# Mutating a nanobody against a DUF721 domain-containing protein

The target, a DUF721 domain-containing protein from an uncultured bacterium: MNFNLNLKKFSQNSEIIISSLIFSKLKNFLTLKNKPELFPYISSIKNNNWIVFIKTSKPIVNTELKLFYEEIVELIKEAFATFWIEYKEVKVMFK

The starting nanobody, numbered sequentially like the target: DVQLVESGGGLVQPGGSLRLSCAASESIFKDNLMAWYRQGPGEQRELVAVILTDGQQVYADSVKGRFTISRDNAKNMVYLLMSNLRPEDTAVYYCNRLAGTPWGQGTQVTVSS

Co-folded model of the target and the binder:
Amino acid sequence: MNFNLNLKKFSQNSEIIISSLIFSKLKNFLTLKNKPELFPYISSIKNNNWIVFIKTSKPIVNTELKLFYEEIVELIKEAFATFWIEYKEVKVMFK
Amino acid sequence: DVQLVESGGGLVQPGGSLRLSCAASESIFKDNLMAWYRQGPGEQRELVAVILTDGQQVYADSVKGRFTISRDNAKNMVYLLMSNLRPEDTAVYYCNRLAGTPWGQGTQVTVSS
Repeated sequence: MNFNLNLKKFSQNSEIIISSLIFSKLKNFLTLKNKPELFPYISSIKNNNWIVFIKTSKPIVNTELKLFYEEIVELIKEAFATFWIEYKEVKVMFK
Repeated sequence: DVQLVESGGGLVQPGGSLRLSCAASESIFKDNLMAWYRQGPGEQRELVAVILTDGQQVYADSVKGRFTISRDNAKNMVYLLMSNLRPEDTAVYYCNRLAGTPWGQGTQVTVSS
């Protein structure tokens, strides 16, 4: 996609947009990996200063998602790039 | 197969109102954030409003308080109610899932006295 989505024009709730795009990208990623059953257990995704917290309702799902750590980091970078968000390093924490 | 159809645009006077509609295929709509974008003459397409799957709404500052986005999950429809329209709202309006492709043809909104 070649559109630049400038979230600076959204003074409120821009974090919700970012988190929701990451959620959508993660859903698509898990489908491509033949693991769509993991997605319903992901309860929240929050971004705080380039640390993305992914909370799940089952510890085994955390373990499964950690196997894709680097790929999950890359899809988060794509979401940040979509919104022209500058970042130095993206880290993911599973809860 | 037609994936996105925007409609409801037209010519309206400043201060007027329009209601845009978007029919989306299930694959674009289901479980996705839906959004309205617009592209004015000589401008890049910009995000105007976003609606989450649970109906939570987020707006660009330039339209907050004047535009209302809504969705009907049973019908795979997205709407944009535009009020108190201004000449600077003149654009082709597009709907899509957030950050998605493909694009529909859009619907022209022209605000002119």

Every structure and binding outcome described here is computed rather than measured.

1. The first variant combines Asp31Ser, Leu52Glu and Tyr59Asn. Binder Asp31 forms a salt bridge with target Lys27, while Leu52 grazes target Ile16 and Ser20, and Tyr59 target Lys9 and Phe10. Predicted binding is diminished, so the starting design remains the parent sequence. No reliable pose emerges, but losing a salt bridge and putting a charge near target Ile16 could both be costly.

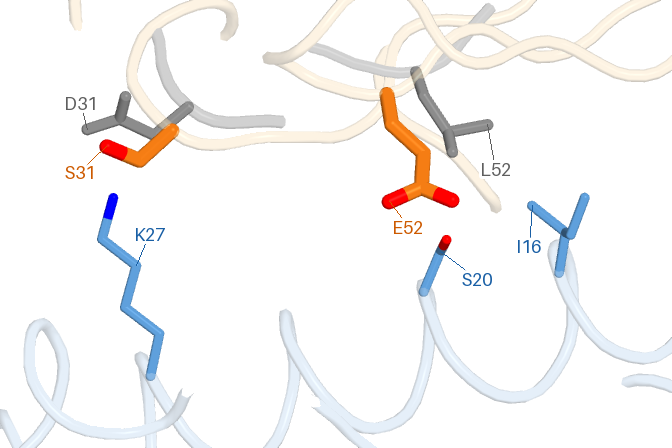
Leu52Glu and Asp31Ser, with old side chains in gray, new ones in orange, and target Ile16, Ser20 and Lys27 in blue. The close-ups each come from a single predicted structure, whose polar contacts are dashed; the discussion ignores those that don't recur across predictions.

2. Leu52His comes with Ala99Tyr, which replaces a CDR3 alanine resting against target Leu21. As modeled, the pair appears to impair binding. The nanobody cannot be placed with confidence; perhaps tyrosine is too large for the alanine's site.

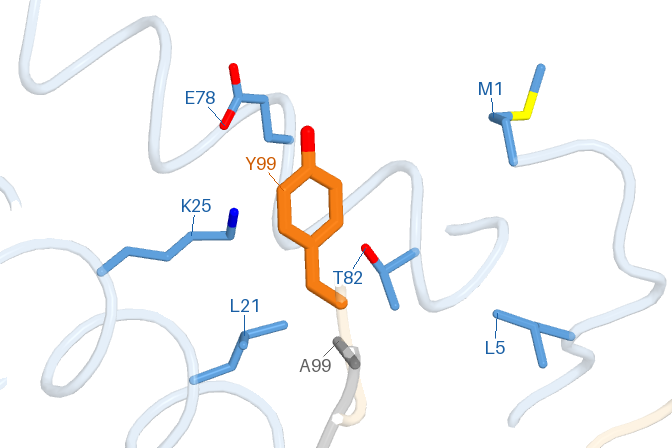
Ala99Tyr among target residues including Leu5, Leu21, Lys25 and Thr82.

3. Leu33Asp changes a CDR1 residue lying on target Ser20, and Val58Ile a CDR2 residue against target Phe10, Asn13 and Ile17. With these adopted, the target is predicted to be held more tightly, and both enter the parent sequence. Asp33 hydrogen-bonds to target Ser20, Ile58 additionally reaches target Ile16, and binder Leu98 gains target Ile17. The extra carbon at position 58 may cover this largely hydrophobic helix face better, though either mutation could be responsible.

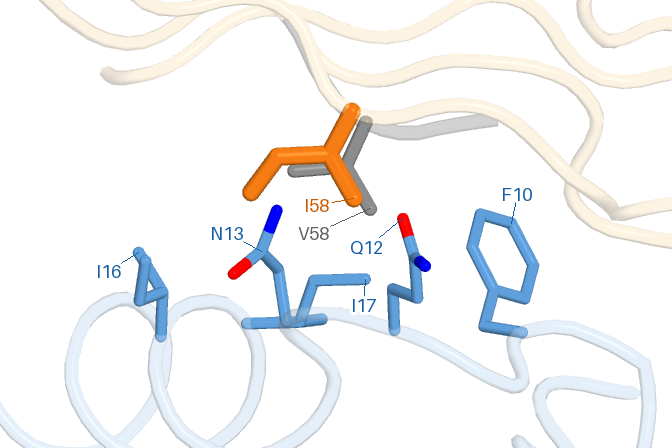
Val58Ile beside target Phe10, Asn13, Ile16 and Ile17.

4. Leu98Trp and Ala99Val enlarge two CDR3 residues that share target Leu21, with Leu98 also touching target Ile17 and Ser20. Predicted binding is roughly preserved, and the parent sequence stays. Trp98 adds target Ser24 and Phe83 and a hydrogen bond to Ser20, Val99 shifts to target Ser24 and Lys25, and binder Asn32 bonds to target Lys27. Broader contact apparently brings no net benefit here.

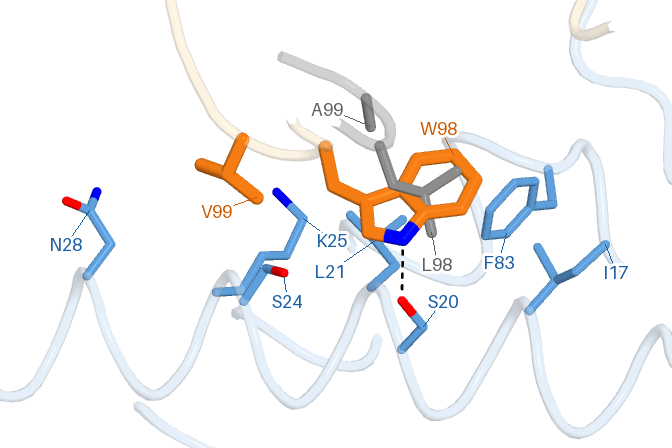
Leu98Trp and Ala99Val with target Ser20, Leu21, Ser24, Lys25 and Phe83.

5. Thr53Met alters a CDR2 residue with no persistent target contact, and Leu98Ile reshapes the side chain on target Ile17, Ser20 and Leu21. In the model this appears to enhance binding greatly, and both mutations are carried forward. Met53 still has no steady partner and Ile98 keeps only target Leu21, so the contacts do not explain the gain. A β-branched isoleucine might steady CDR3, but its effect cannot be separated from the methionine's.

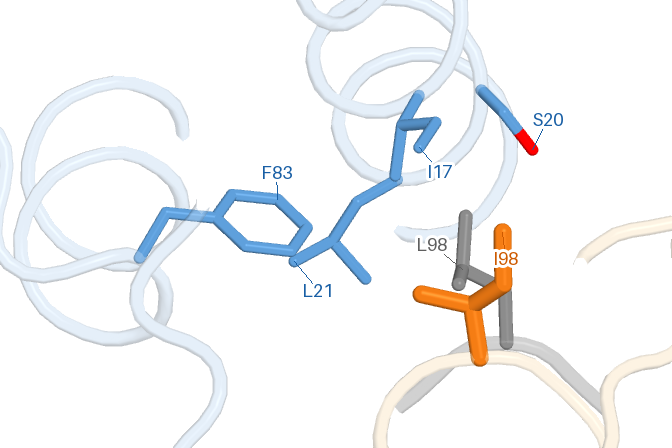
Leu98Ile with target Ile17, Ser20, Leu21 and Phe83.

6. Next come Asp31Glu, Tyr59Val and Ile98Leu. In this parent sequence Asp31 only brushes target Lys27, Tyr59 skims target Phe10, and Ile98 sits on target Leu21. Should these be adopted, the target is expected to be held far more weakly. Glu31 makes a salt bridge with target Lys27, Leu98 regains target Ile17 and binder Trp103 meets target Met1, while binder Leu52 loses target Ile16. Those contacts hardly account for the drop, which may partly reflect undoing Leu98Ile.

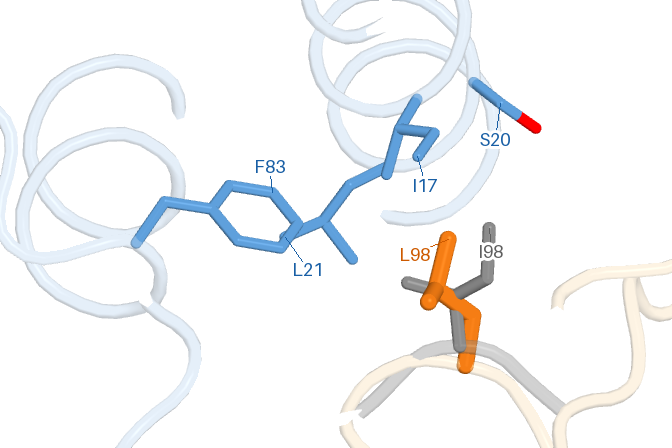
Ile98Leu with target Ile17, Ser20, Leu21 and Phe83.

7. Asn32Thr changes a residue in slight contact with target Ser24, Ile58Val shortens the side chain on target Phe10, Asn13, Ile16 and Ile17, and Ile98Gln puts an amide by target Leu21. Computed binding is sharply diminished. There is no trustworthy pose, plausibly because two hydrophobic contacts are weakened together.

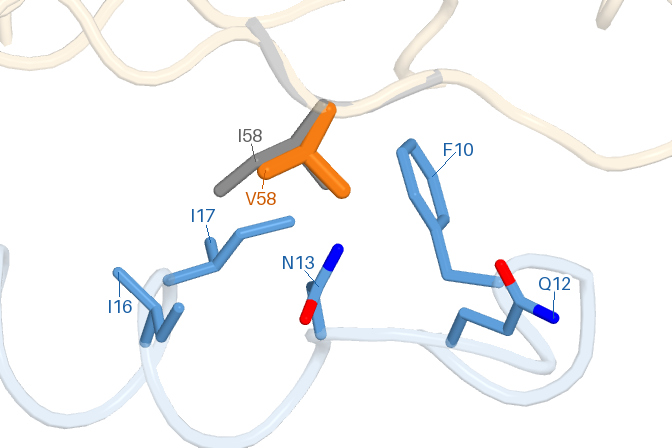
Ile58Val overlaid on the parent's pose, near target Phe10, Asn13, Ile16 and Ile17.

8. Asp33Leu replaces the hydrogen-bond partner of target Ser20, and Ala99Gly removes the methyl group on target Leu21. The modeled pair appears to leave binding about unchanged and is not kept. Leu33 lies against target Ser20 and Leu21, Gly99 grazes target Thr82, and binder Asp31 and Asn32 engage target Ser24, Lys27 and Asn28. Binder Leu47 and Val50 lose target Ile17, and Asp61 loses target Phe10, so gains and losses may cancel.

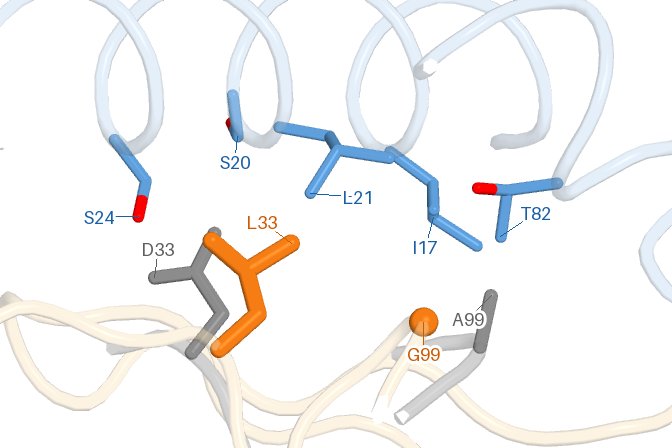
Asp33Leu and Ala99Gly near target Ser20, Leu21 and Thr82, with the old binder superposed on the new pose.

9. Gln56Arg, at a CDR2 position just reaching target Ile16, accompanies Ala99Gly beside target Leu21. With both in place, the predicted hold on the target is weaker. Arg56 and Gly99 only skim those same residues, although binder Ile98 picks up target Ser20. The arginine finds no charged partner, so little seems to repay the lost methyl contact.

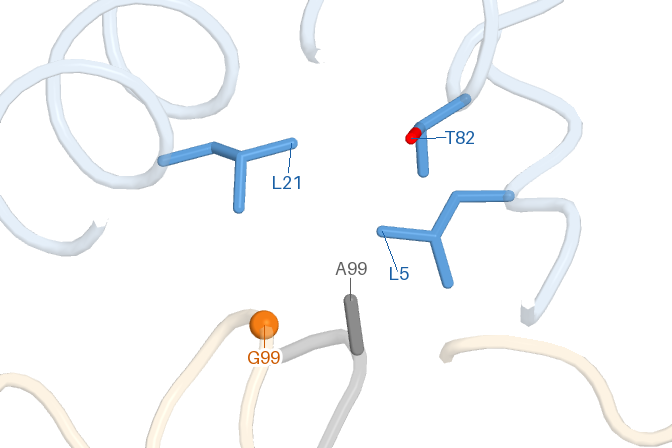
Ala99Gly with target Leu5, Leu21 and Thr82.

10. Gln56Arg is now paired with Tyr59Ala; the old residues lightly touch target Ile16 and Phe10, respectively. Predicted binding is greatly diminished. Both contacts stay marginal, but binder Leu47 loses target Ile17, and binder Asp61 loses its packing against target Ser11 and its hydrogen bond to that residue's backbone. The damage may therefore be indirect, passing through the framework.

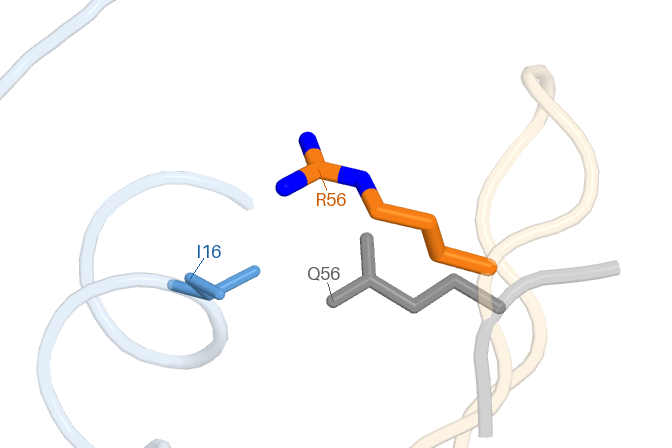
Gln56Arg next to target Ile16.

11. Asp33Leu, facing target Ser20, is combined with Gln56Arg, near target Ile16. This combination appears to impair modeled binding. Leu33 again covers target Ser20 and Leu21, and CDR1 gains contacts with target Ser24 and Lys27, while binder Leu47 and Val50 lose target Ile17 and Leu52 loses target Ile16. Arg56 is common to the last three variants, which makes it suspect without isolating it.

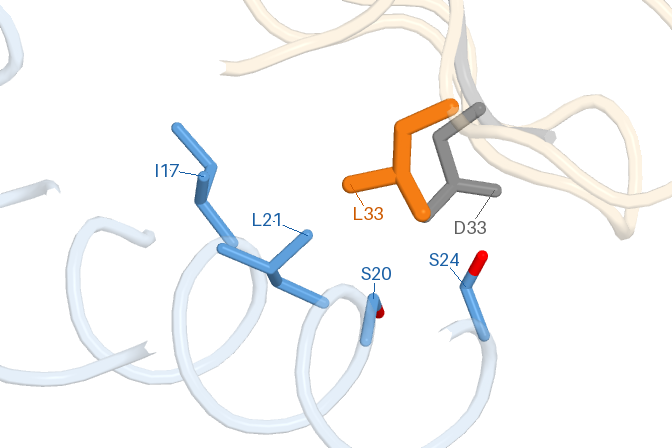
Asp33Leu near target Ile17, Ser20, Leu21 and Ser24, with the old binder superposed on the new pose.

12. Asp33Thr, Tyr59Leu and Ile98Thr alter the hydrogen bond to target Ser20, a glancing contact with target Phe10 and the packing on target Leu21. Were they adopted, the target would be expected to be held much more weakly. No dependable pose is found. Threonine is β-branched like isoleucine, so position 98 may also need hydrophobic bulk, though the other mutations cloud this reading.

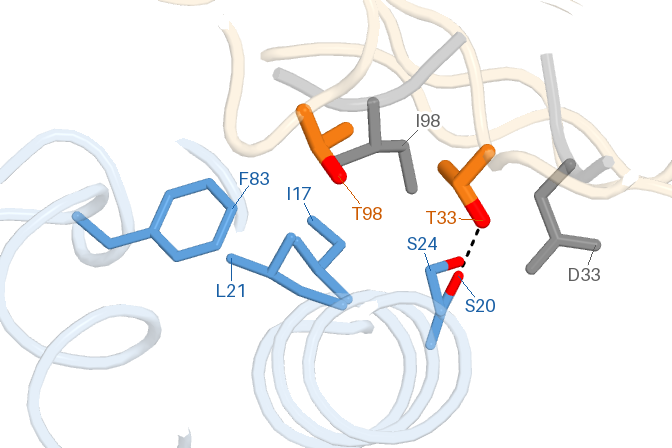
Ile98Thr and Asp33Thr with target Ile17, Ser20, Leu21, Ser24 and Phe83.

13. Asp33Leu, Tyr59Ala and Ala99Gly change the residues that bond to target Ser20, brush target Phe10 and rest on target Leu21. Predicted binding is enhanced, and all three join the parent sequence. Much as in variant 8, Leu33 covers target Ser20 and Leu21, Gly99 grazes target Thr82, and CDR1 engages target Ser24, Lys27 and Asn28, at the expense of contacts with target Ile16 and Ile17. Only Tyr59Ala separates the two variants, so it seems to help in this background, although it also featured in the poor variant 10. Ala59 scarcely meets target Phe10, leaving the mechanism unclear.

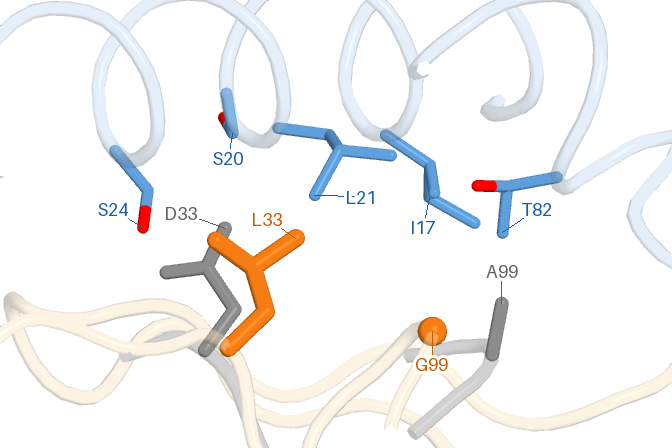
Asp33Leu and Ala99Gly by target Ser20, Leu21, Ser24 and Thr82, with the old binder overlaid on the new pose.

14. Met53Pro and Ile98Leu come next. Met53 now lies on target Phe23 and Ser24, and Ile98 on target Leu21 and Phe83. As modeled, they appear to impair binding severely. Pro53 has no lasting contact and binder Arg45 loses target Phe3, while Leu98 keeps both partners. Proline removes the methionine's packing and may distort CDR2, and the leucine could contribute too.

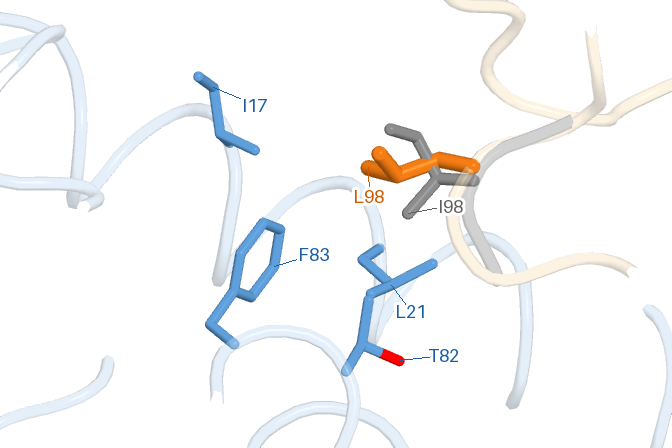
Ile98Leu with target Ile17, Leu21, Thr82 and Phe83.

15. Leu52Ile, Ile58Leu and Ile98Leu are all isomer swaps. Leu52 touches target Ser20, Ile58 target Phe10, Asn13 and Ile17, and Ile98 target Leu21 and Phe83. With these swaps, the target is predicted to be held far more weakly. Ile52 keeps its partner and Leu58 adds target Ile16, but Leu98 loses target Leu21 and binder Met53 loses target Phe23. Since hydrophobicity hardly changes, side-chain shape probably matters.

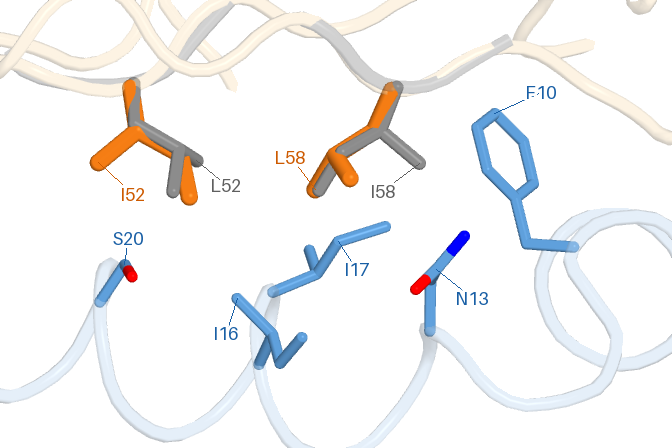
Ile58Leu and Leu52Ile with target Phe10, Asn13, Ile16, Ile17 and Ser20.

16. Asp31Glu lengthens a residue that has a salt bridge with target Lys27 and a backbone hydrogen bond to target Ser24; Leu33Phe enlarges the one on target Ser20 and Leu21. Computed binding is greatly diminished. Phe33 adds target Ser24, but Glu31 disengages, and binder Asn32, Arg45 and Met53 lose contacts with target Asn28, Asn4 and Phe23, respectively. The larger side chains may push CDR1 out of register with the helix.

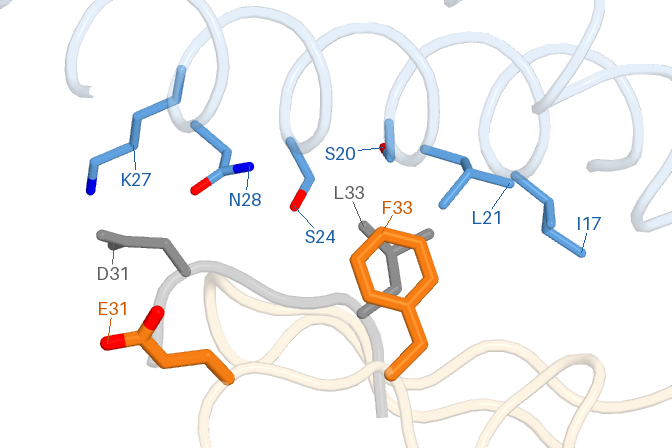
Leu33Phe and Asp31Glu with target Ser20, Leu21, Ser24, Lys27 and Asn28.

17. Asn32Ser shortens the residue hydrogen-bonded to target Ser24 and Asn28, and Ile58Tyr brings a ring to the site on target Phe10, Asn13 and Ile17. The model suggests impaired binding. Tyr58 keeps those partners and adds target Ile16, whereas Ser32 merely brushes target Ser24. The missing hydrogen bonds are the likelier cause, though the ring may also fit poorly.

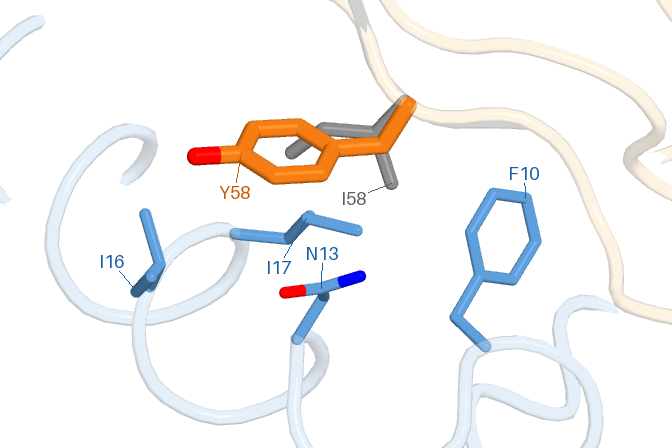
Ile58Tyr with target Phe10, Asn13, Ile16 and Ile17.

18. Leu33Val trims the side chain on target Ser20 and Leu21, and Val50Ser makes a neighbor of target Phe10 polar. Should both be adopted, a far weaker hold on the target is expected. The pose is uncertain, but reduced hydrophobic cover at both sites is a reasonable explanation.

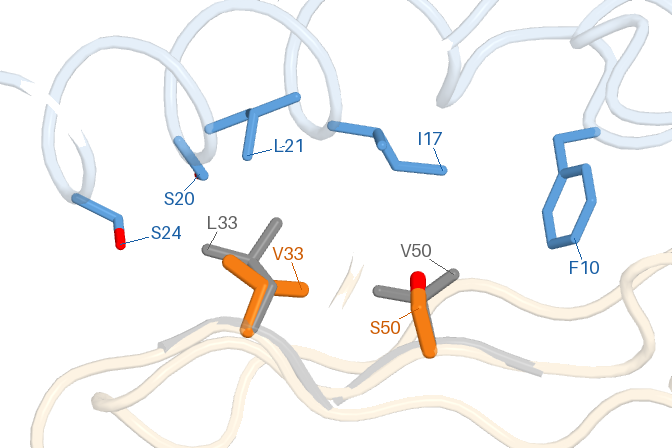
Leu33Val and Val50Ser overlaid on the parent's pose, near target Phe10, Ile17, Ser20 and Leu21.

19. Leu33Arg and Ile98Tyr replace two residues that share target Leu21 and also touch target Ser20 and Phe83, respectively. Predicted binding is severely diminished. No convincing pose results; a long charged chain and a bulky ring may crowd this hydrophobic patch.

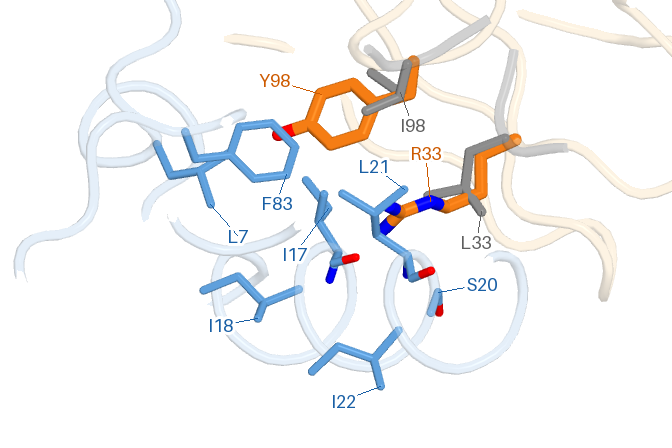
Ile98Tyr and Leu33Arg overlaid on the parent's pose, near target Ile17, Ser20, Leu21 and Phe83.

The best design overall is variant 13: DVQLVESGGGLVQPGGSLRLSCAASESIFKDNLMAWYRQGPGEQRELVAVILMDGQQIAADSVKGRFTISRDNAKNMVYLLMSNLRPEDTAVYYCNRIGGTPWGQGTQVTVSS

It carries Thr53Met, Val58Ile, Tyr59Ala, Leu98Ile and Ala99Gly, with position 33 back at leucine. It is predicted to bind far better than the starting nanobody, and its interface is modeled with moderate confidence.

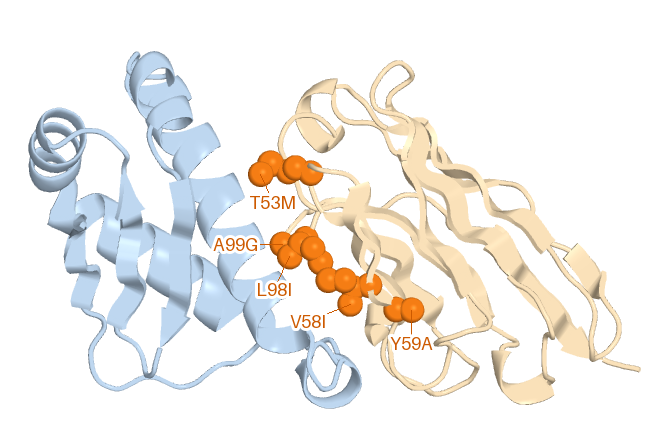
The final complex, with the target in pale blue, the binder in pale orange and side chains that differ from the start as orange spheres.

The predictions favor a binder that covers the target's helical surface with closely fitting, mostly aliphatic side chains. Binder Leu47, Val50, Ile58 and Ala60 gather around target Phe10, Leu33 and Leu52 meet target Ser20, Met53 reaches target Phe23, and Ile98 spans target Leu21 and Phe83. Small residues at binder positions 59 and 99 are favored together with Leu33.

Polar contacts flank this core. At one end, binder Asp31 and Asn32 engage target Ser24, Lys27 and Asn28. At the other, the unmutated framework pairs Glu46 and Asp61 with target Lys9 and Ser11, and lays Tyr37, Arg45 and Trp103 against the target loop at Phe3 and Leu5.

The predictions disfavor replacing Ile98, even with leucine, as well as arginine at 56, glutamate at 31, proline at 53 and polar residues at 50 or 52. Those mutations all came with others, so each warning is an inference, but together they suggest that shape counts for more here than added bulk or extra contacts.